# Side-chain swaps in a minibinder against a bacterial PIN-family toxin

The target is a putative PIN-family toxin component of a bacterial toxin-antitoxin system.

Target sequence: MRTLVLDTNVLVSGILSEHGPPGWIVDLVMARELATAYDSRIIAEYRDVLARTELKLSPERVNRVLFAIQDAGVLVTPLPWPVALPDADDEPFLASAKAAGAPLVTGNLRHYPTASRCGVTVLSPRQFLETLRDRPGGQRGPGAGDMR

Starting binder sequence: MSKFEKLKPEEWTPEAKKYLRLNKERIKLRKKMYDNEKVAKSPKAQKILAELIYQRIDLYLKNN

Here is the predicted structure of the unmutated complex.
Amino acid sequence: MRTLVLDTNVLVSGILSEHGPPGWIVDLVMARELATAYDSRIIAEYRDVLARTELKLSPERVNRVLFAIQDAGVLVTPLPWPVALPDADDEPFLASAKAAGAPLVTGNLRHYPTASRCGVTVLSPRQFLETLRDRPGGQRGPGAGDMR
Amino acid sequence: MSKFEKLKPEEWTPEAKKYLRLNKERIKLRKKMYDNEKVAKSPKAQKILAELIYQRIDLYLKNN
Repeated sequence: MRTLVLDTNVLVSGILSEHGPPGWIVDLVMARELATAYDSRIIAEYRDVLARTELKLSPERVNRVLFAIQDAGVLVTPLPWPVALPDADDEPFLASAKAAGAPLVTGNLRHYPTASRCGVTVLSPRQFLETLRDRPGGQRGPGAGDMR
Repeated sequence: MSKFEKLKPEEWTPEAKKYLRLNKERIKLRKKMYDNEKVAKSPKAQKILAELIYQRIDLYLKNN
């Protein structure tokens, strides 16, 4: 079972739209085919963002998605991140990805400049789907720079 | 929407038909998974949803 850290923007996009790679990734988490890695800060952010009234998500649906994340997921306790990011609130995602030995999947690669990644693989949702096709034994392909 | 959902019926190749069928089935099951706790926790439903996604990943990536 593959493990990943989900940036909040991927989780939100996947819940709100059944079309495209974010929706497929979140659906695989709901299906217990992907394990999410997270720390307490990440889960708190998920709850806060998904509860926003403009998203029009019922509390029952929010709770069901968060249960699936935790049921299949891995709680980590990451070390402090050694490099400043454009937004310090993004540090838990890189730190948790490092602690889990898993890629971070984000809809906005600009939030995670290459110099700040410290060996963490950062992928777009499409790039992550490409890695699922390439298992088993596949290596990361030349498409790793796709901004989508 | 993928480019397959924008095609007219007369433009449907066998690949487009498979993609649209699998995607329609996935969306239907997804709705049940998100809205019904018994379905969401069902190993059978979970397995079917995963299968529907895996079967069309190649078609999506090739065409999108």

All structures and binding effects described here are computational predictions, not experimental measurements.

## Y60R

With Y60R applied, binding to the target is presumably maintained at about the starting level. The tyrosine, in the binder's third helix, rests against target P21 and W24. Arginine keeps only the W24 contact and brings a positive charge near target R126. These apparent drawbacks seem to cost little, but the swap offers no clear gain and is not kept.

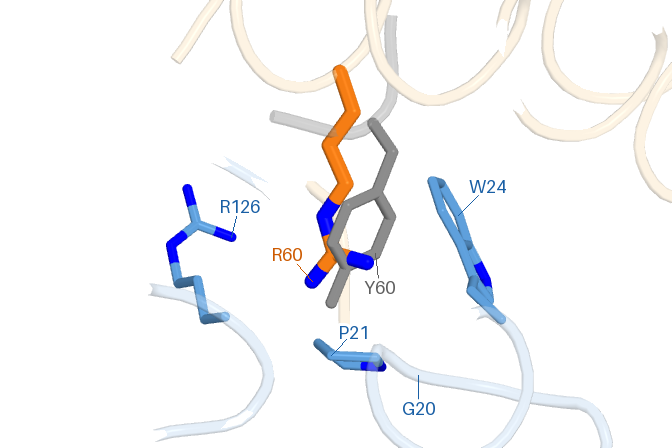
Y60R beside target G20, P21, W24 and R126, with the old side chain in gray, the new one in orange and target residues in blue. In every panel, a dashed line is a polar contact in that particular model; the description keeps to bonds found in a majority of the models.

## R26K, D35E and E37R

After R26K, D35E and E37R, the predicted affinity is far lower than that of the starting design. Binder R26, in the first helix, forms a salt bridge with target D27 and a hydrogen bond to the backbone of target E18, whereas lysine only grazes target H19. E35 loses the aspartate's salt bridge to target R61, and R37 finds no steady partner. Conserving charge at 26 and 35 does not conserve the interactions, although the loss cannot be assigned to one swap.

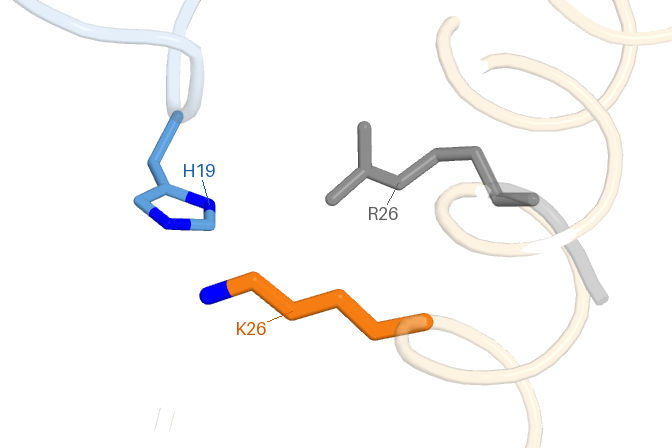
R26K near target H19, with the old binder laid onto the new pose.

## R30N

The predicted effect of R30N on affinity is detrimental. From the first helix, R30 reaches the backbone of target G14 and I15, lies against target E18 and forms a salt bridge with target D27. Asparagine retains only a hydrogen bond to D27. It is probably too short, and lacks the charge, to tie these sites together. The starting sequence remains the best design so far.

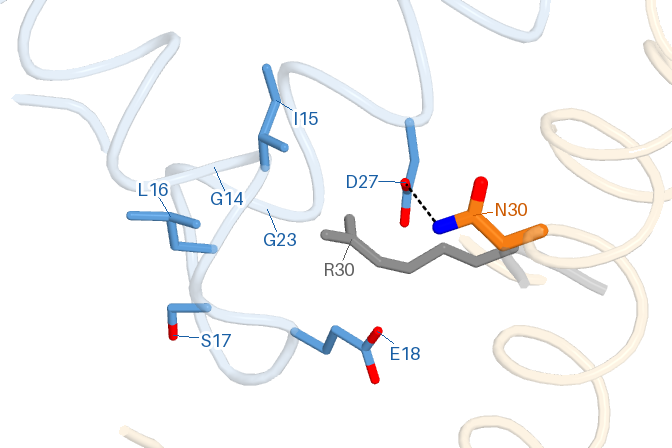
R30N with target G14, I15, E18, D27 and neighboring residues.

## Y19F, R30L and A40Q

With Y19F, R30L and A40Q, the modelled affinity falls sharply. Leucine cannot supply the polar bonds of R30 and has no stable contact with the target. F19 loses the tyrosine's contact with target W24, while Q40 still meets target R64. The binder shifts position, and its R26 loses the bonds to target E18 and D27. Given R30N, the missing arginine is a likely contributor, and the design is discarded.

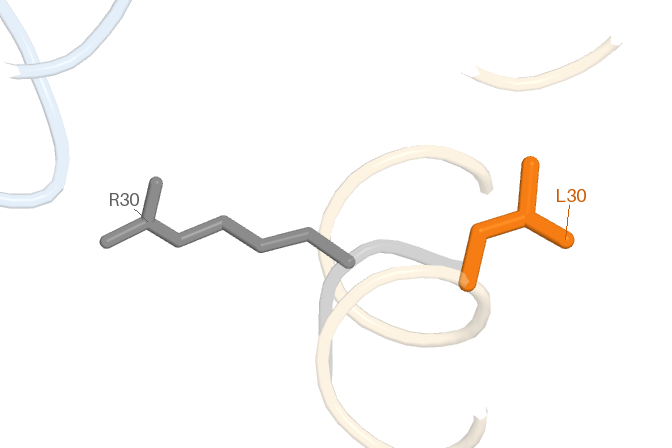
R30L, with the old binder laid onto the new pose and no target residue close enough to be drawn.

## M33D, R56F and L61Y

The expected consequence of M33D, R56F and L61Y is weakened binding. Binder D33 still touches target M30, and F56 still touches target W24. Y61 retains the leucine's partners, target R126, E130 and R133, and adds L129. Elsewhere, binder Y19, K41 and L49 lose contacts. A carboxylate may be a poor neighbor for the nonpolar M30, but the swaps are not separated, and none is retained.

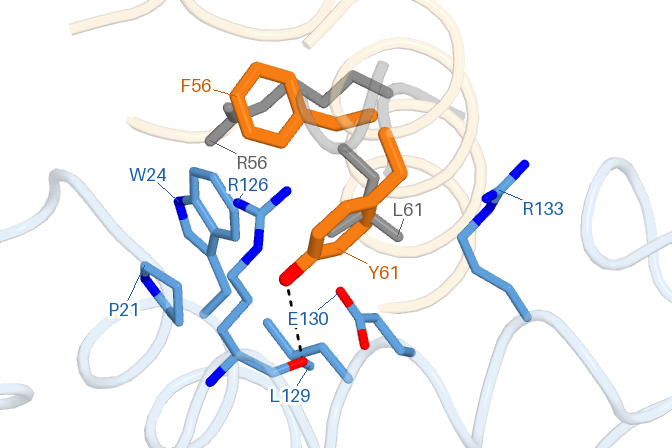
L61Y and R56F with target P21, W24, R126, L129, E130 and R133.

## Y34S, E37K and N64A

With Y34S, E37K and N64A applied, binding is presumably much reduced, and the binder cannot be reliably placed on the target. In the starting design, Y34 of the first helix nestles among target I15, M30, R61 and V65 and hydrogen-bonds to target D27. Binder E37 only brushes target R64, and N64 bonds to target R126 through its own backbone. Removing the large ring is thus the likeliest cause, though there are no dependable new contacts to confirm it.

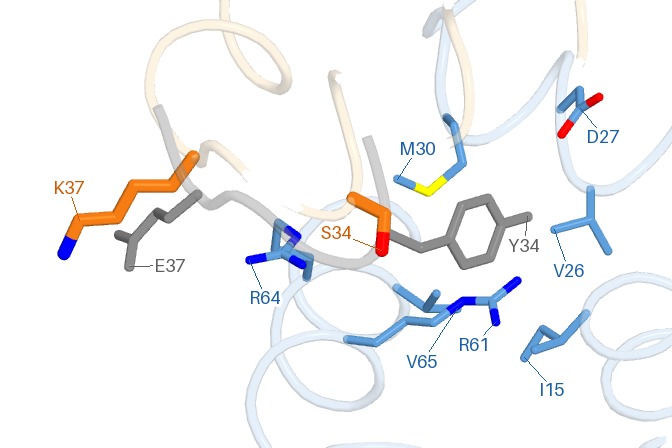
Y34S and E37K with target I15, V26, D27, M30, R61, R64 and V65.

## R56L

After R56L, the computed affinity is higher than that of the starting design. Both side chains lie against target W24 from the third helix, but leucine offers the indole a compact, uncharged surface, which plausibly suits it better. Binder R26 now also touches W24 and binder I57 reaches target L129, while the salt bridge from binder D58 to target R133 is lost. This becomes the best design so far.

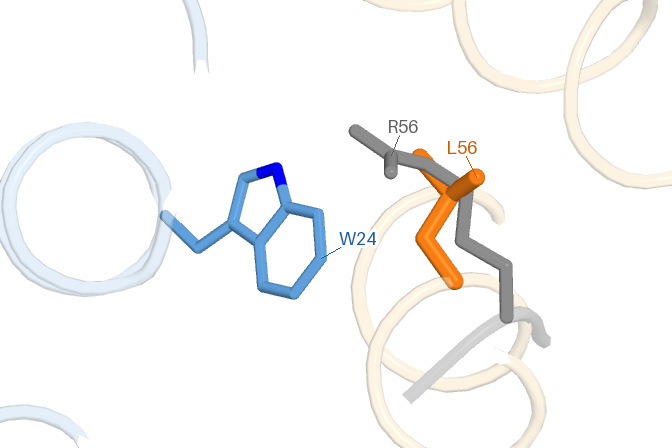
R56L beside target W24.

## N23Q, R26Y and N64D

Together, N23Q, R26Y and N64D have a beneficial predicted effect on affinity relative to the R56L design. The longer Q23 hydrogen-bonds to target H19, which asparagine scarcely reached. Y26 gives up the arginine's salt bridge, but lays its ring against target E18, W24 and D27 and hydrogen-bonds to D27. At the binder's C terminus, D64 loses the backbone bond to target R126. The first-helix changes offer the readiest explanation, though neither is isolated. All three swaps join R56L in the best design so far.

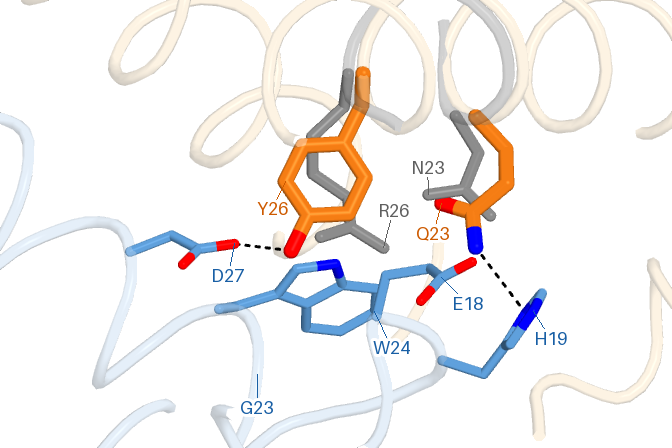
R26Y and N23Q with target E18, H19, G23, W24 and D27.

## Q46R

With Q46R, the predicted affinity stays about where it is in the best design so far. Arginine preserves the glutamine's contact with target A31 and extends from the third helix to target R32. The added contact may be offset by repulsion between the positive charges, and the swap is not adopted.

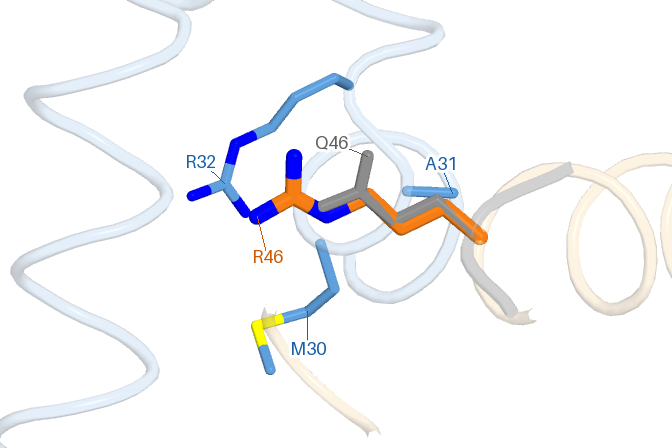
Q46R beside target M30, A31 and R32.

## E5Q, I53W and D58E

Weakened binding is the predicted consequence of E5Q, I53W and D58E. Q5, in the binder's opening loop, loses the glutamate's hydrogen bond to target H19. In the third helix, I53 sits against target W24, D27 and L28. Tryptophan leaves D27 and reaches target L129 and L132, while E58 pairs with target R140. However, binder Y19, Q23 and Y26 all lose contacts, so the larger ring may be disturbing the seating of the first helix. The set is not kept.

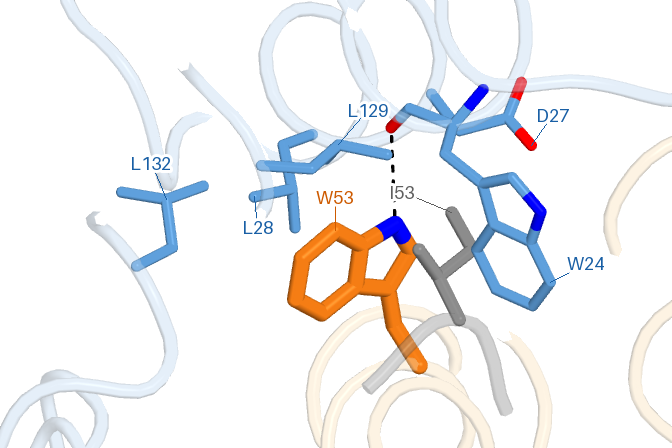
I53W among target W24, D27, L28, L129 and L132.

## A50L

With A50L applied, binding is presumably reduced relative to the best design so far. The third-helix alanine lies against target E33, and leucine touches target A31 as well. Meanwhile, binder E5 no longer packs against target H19, nor binder Y34 against target D27. A small side chain here probably lets the helix settle closer to the target, so alanine stays.

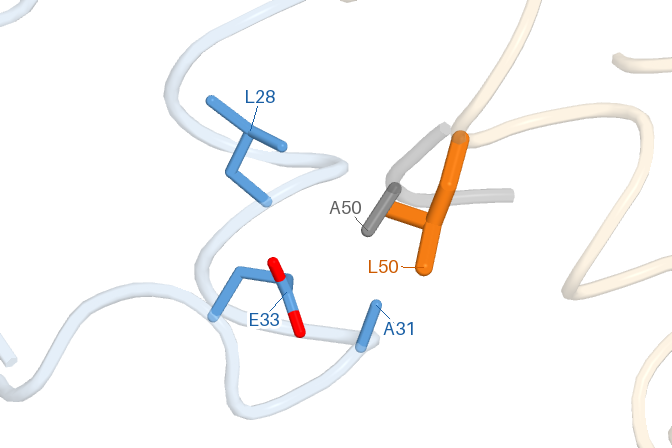
A50L with target L28, A31 and E33.

## D58E

After D58E alone, the expected affinity is essentially the same. The aspartate only skims target R133, and glutamate has no steady partner, so the earlier pairing with target R140 does not recur. This suggests that E5Q or I53W accounts for the loss in that combined design. D58 is retained.

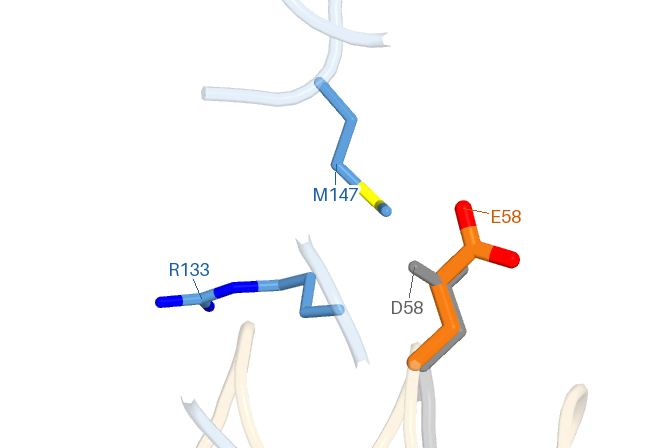
D58E near target R133 and M147.

## D35Y

No appreciable effect on affinity is expected from D35Y. The first-helix aspartate forms a salt bridge with target R61, whereas tyrosine lies along that arginine and hydrogen-bonds to it. One way of engaging R61 seems to compensate for the other, and the best design so far is unchanged.

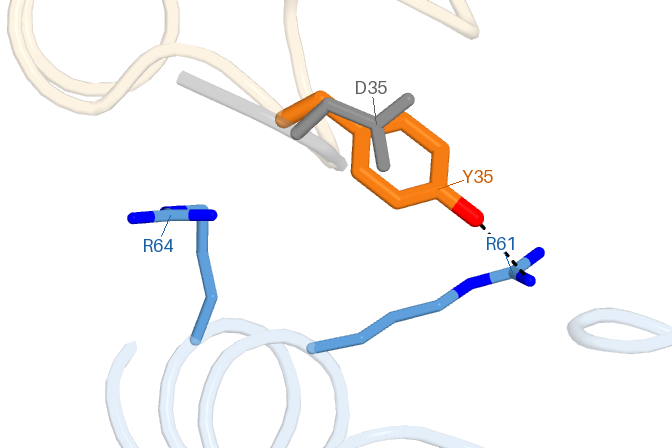
D35Y beside target R61 and R64.

## Y26F, R30I and L49A

With Y26F, R30I and L49A, the modelled affinity falls far below that of the best design so far. Lacking a hydroxyl, F26 cannot hydrogen-bond to target D27, and it also leaves target E18 and W24. I30 touches D27 but makes none of the arginine's polar bonds. Binder position 49 is marginal before and after. Surrounding the D27 carboxylate with nonpolar groups while removing its partners is probably costly, and the swaps are dropped.

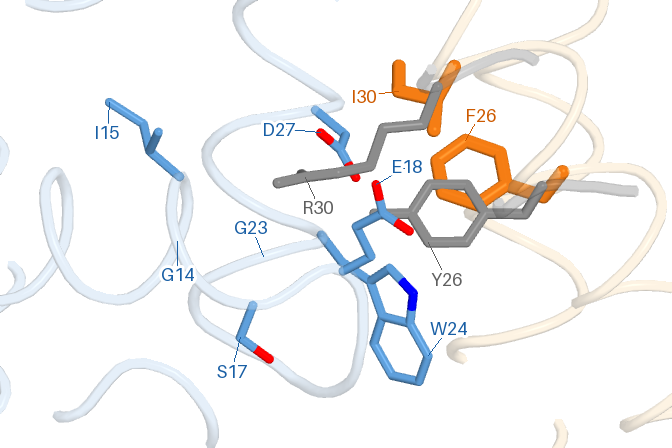
R30I and Y26F with target G14, I15, E18, W24, D27 and neighboring residues.

## Y34M, K41Y and A50L

The computed consequence of Y34M, K41Y and A50L is weakened binding. Methionine keeps the tyrosine's contact with target R61 and its backbone bond to target R64, but loses target I15, D27, M30 and V65. In the second helix, Y41 meets R64 where lysine met target F67. Because A50L is unfavorable by itself, the cost of the other swaps is uncertain. None is carried forward.

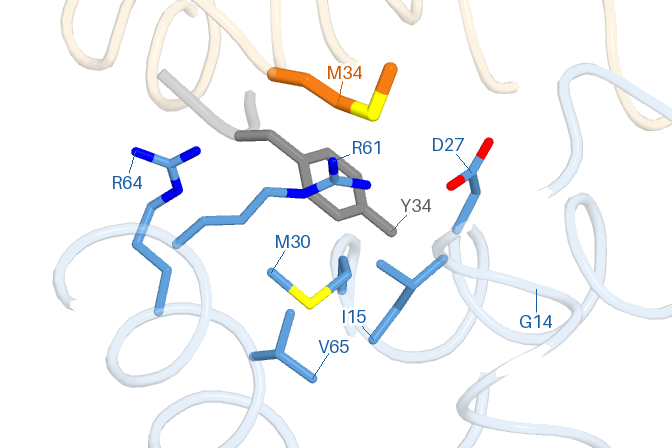
Y34M with target G14, I15, D27, M30, R61, R64 and V65.

## Y54L

With Y54L applied, binding is presumably maintained. Leucine keeps the third helix in contact with target L28 but gives up the tyrosine's packing and hydrogen bond with target E33. Binder L49 meanwhile settles against target D27 and A31. The bond to E33 therefore appears dispensable, but without a clear gain Y54 stays.

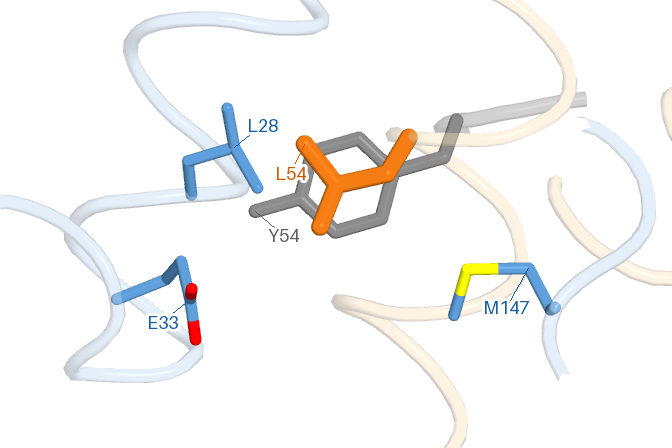
Y54L near target L28, E33 and M147.

## Q46N, I57E and D64G

After Q46N, I57E and D64G, the predicted affinity is lower than that of the best design so far. The swapped positions keep their partners: N46 meets target A31, E57 meets target W24 and L129, and G64 remains at the fringe of target R126. Binder Y34 loses some packing. The contacts explain little, but placing a carboxylate against nonpolar W24 and L129 plausibly carries a desolvation penalty. The design is set aside.

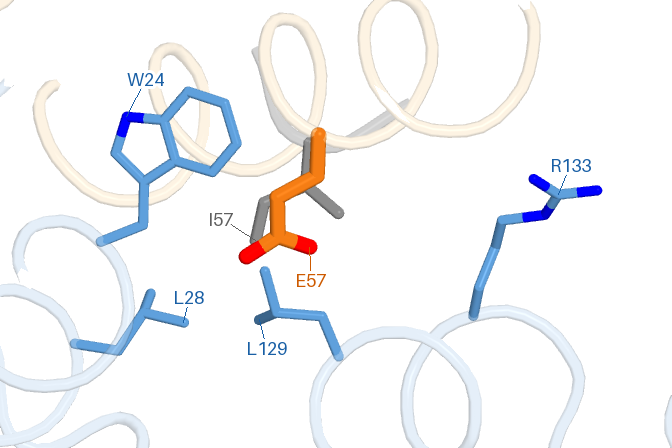
I57E with target W24, L28, L129 and R133.

## K31R

Little or no effect on affinity is predicted for K31R. The first-helix lysine sits near the like-charged target R61, whereas arginine forms a salt bridge with target E18. Binder Y26 loses its own contact with E18, which may cancel the benefit, and the swap is not kept.

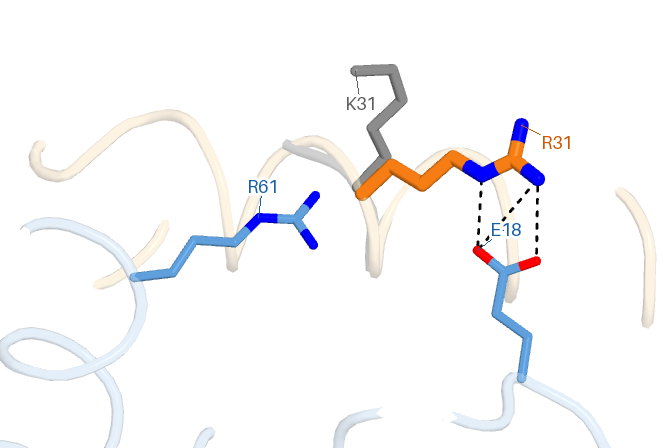
K31R with target E18 and R61.

## The final design

The best design overall carries N23Q, R26Y, R56L and N64D. It is predicted to bind far better than the starting design, with a confidently modelled interface.

Final binder sequence: MSKFEKLKPEEWTPEAKKYLRLQKEYIKLRKKMYDNEKVAKSPKAQKILAELIYQLIDLYLKND

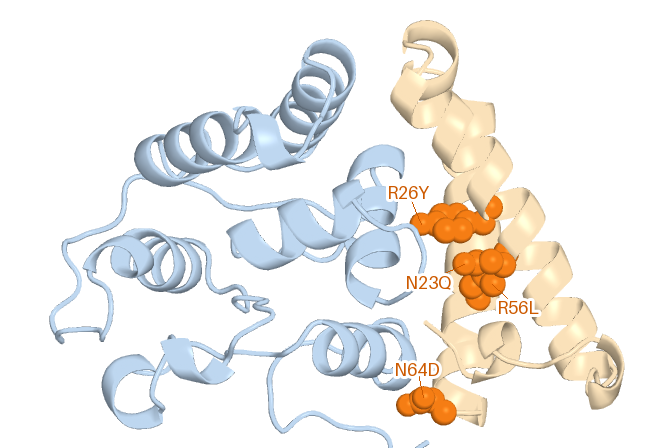
The final complex, with the target in pale blue, the binder in pale orange and the side chains that differ from the start as orange spheres.

## What the target wants from a binder

The predictions favor a first helix that supplies polar partners to target D27. Arginine at binder position 30 is the best supported, as it also reaches the backbone of target G14 and I15, and every design replacing it fares worse. Tyrosines at 26 and 34 combine broad ring contacts with hydrogen bonds to D27, and glutamine at 23 reaches target H19. The evidence for these three comes only from combined swaps.

Along the third helix, the predictions favor aliphatic side chains against target W24, L28 and L129. Leucine at 56 is the one gain traced to a single swap, with I53 and I57 alongside it and a small alanine at 50. Binder positions 31, 35, 46, 54, 58 and 60 each tolerate the single swap tried, and a new salt bridge or extra contact there need not raise predicted affinity.

The changes to avoid are short or nonpolar side chains at 30 and added bulk at 50. Less certainly, the predictions also disfavor losing the tyrosine at 26 or 34, a large ring at 53, and acidic residues against the target's nonpolar surface.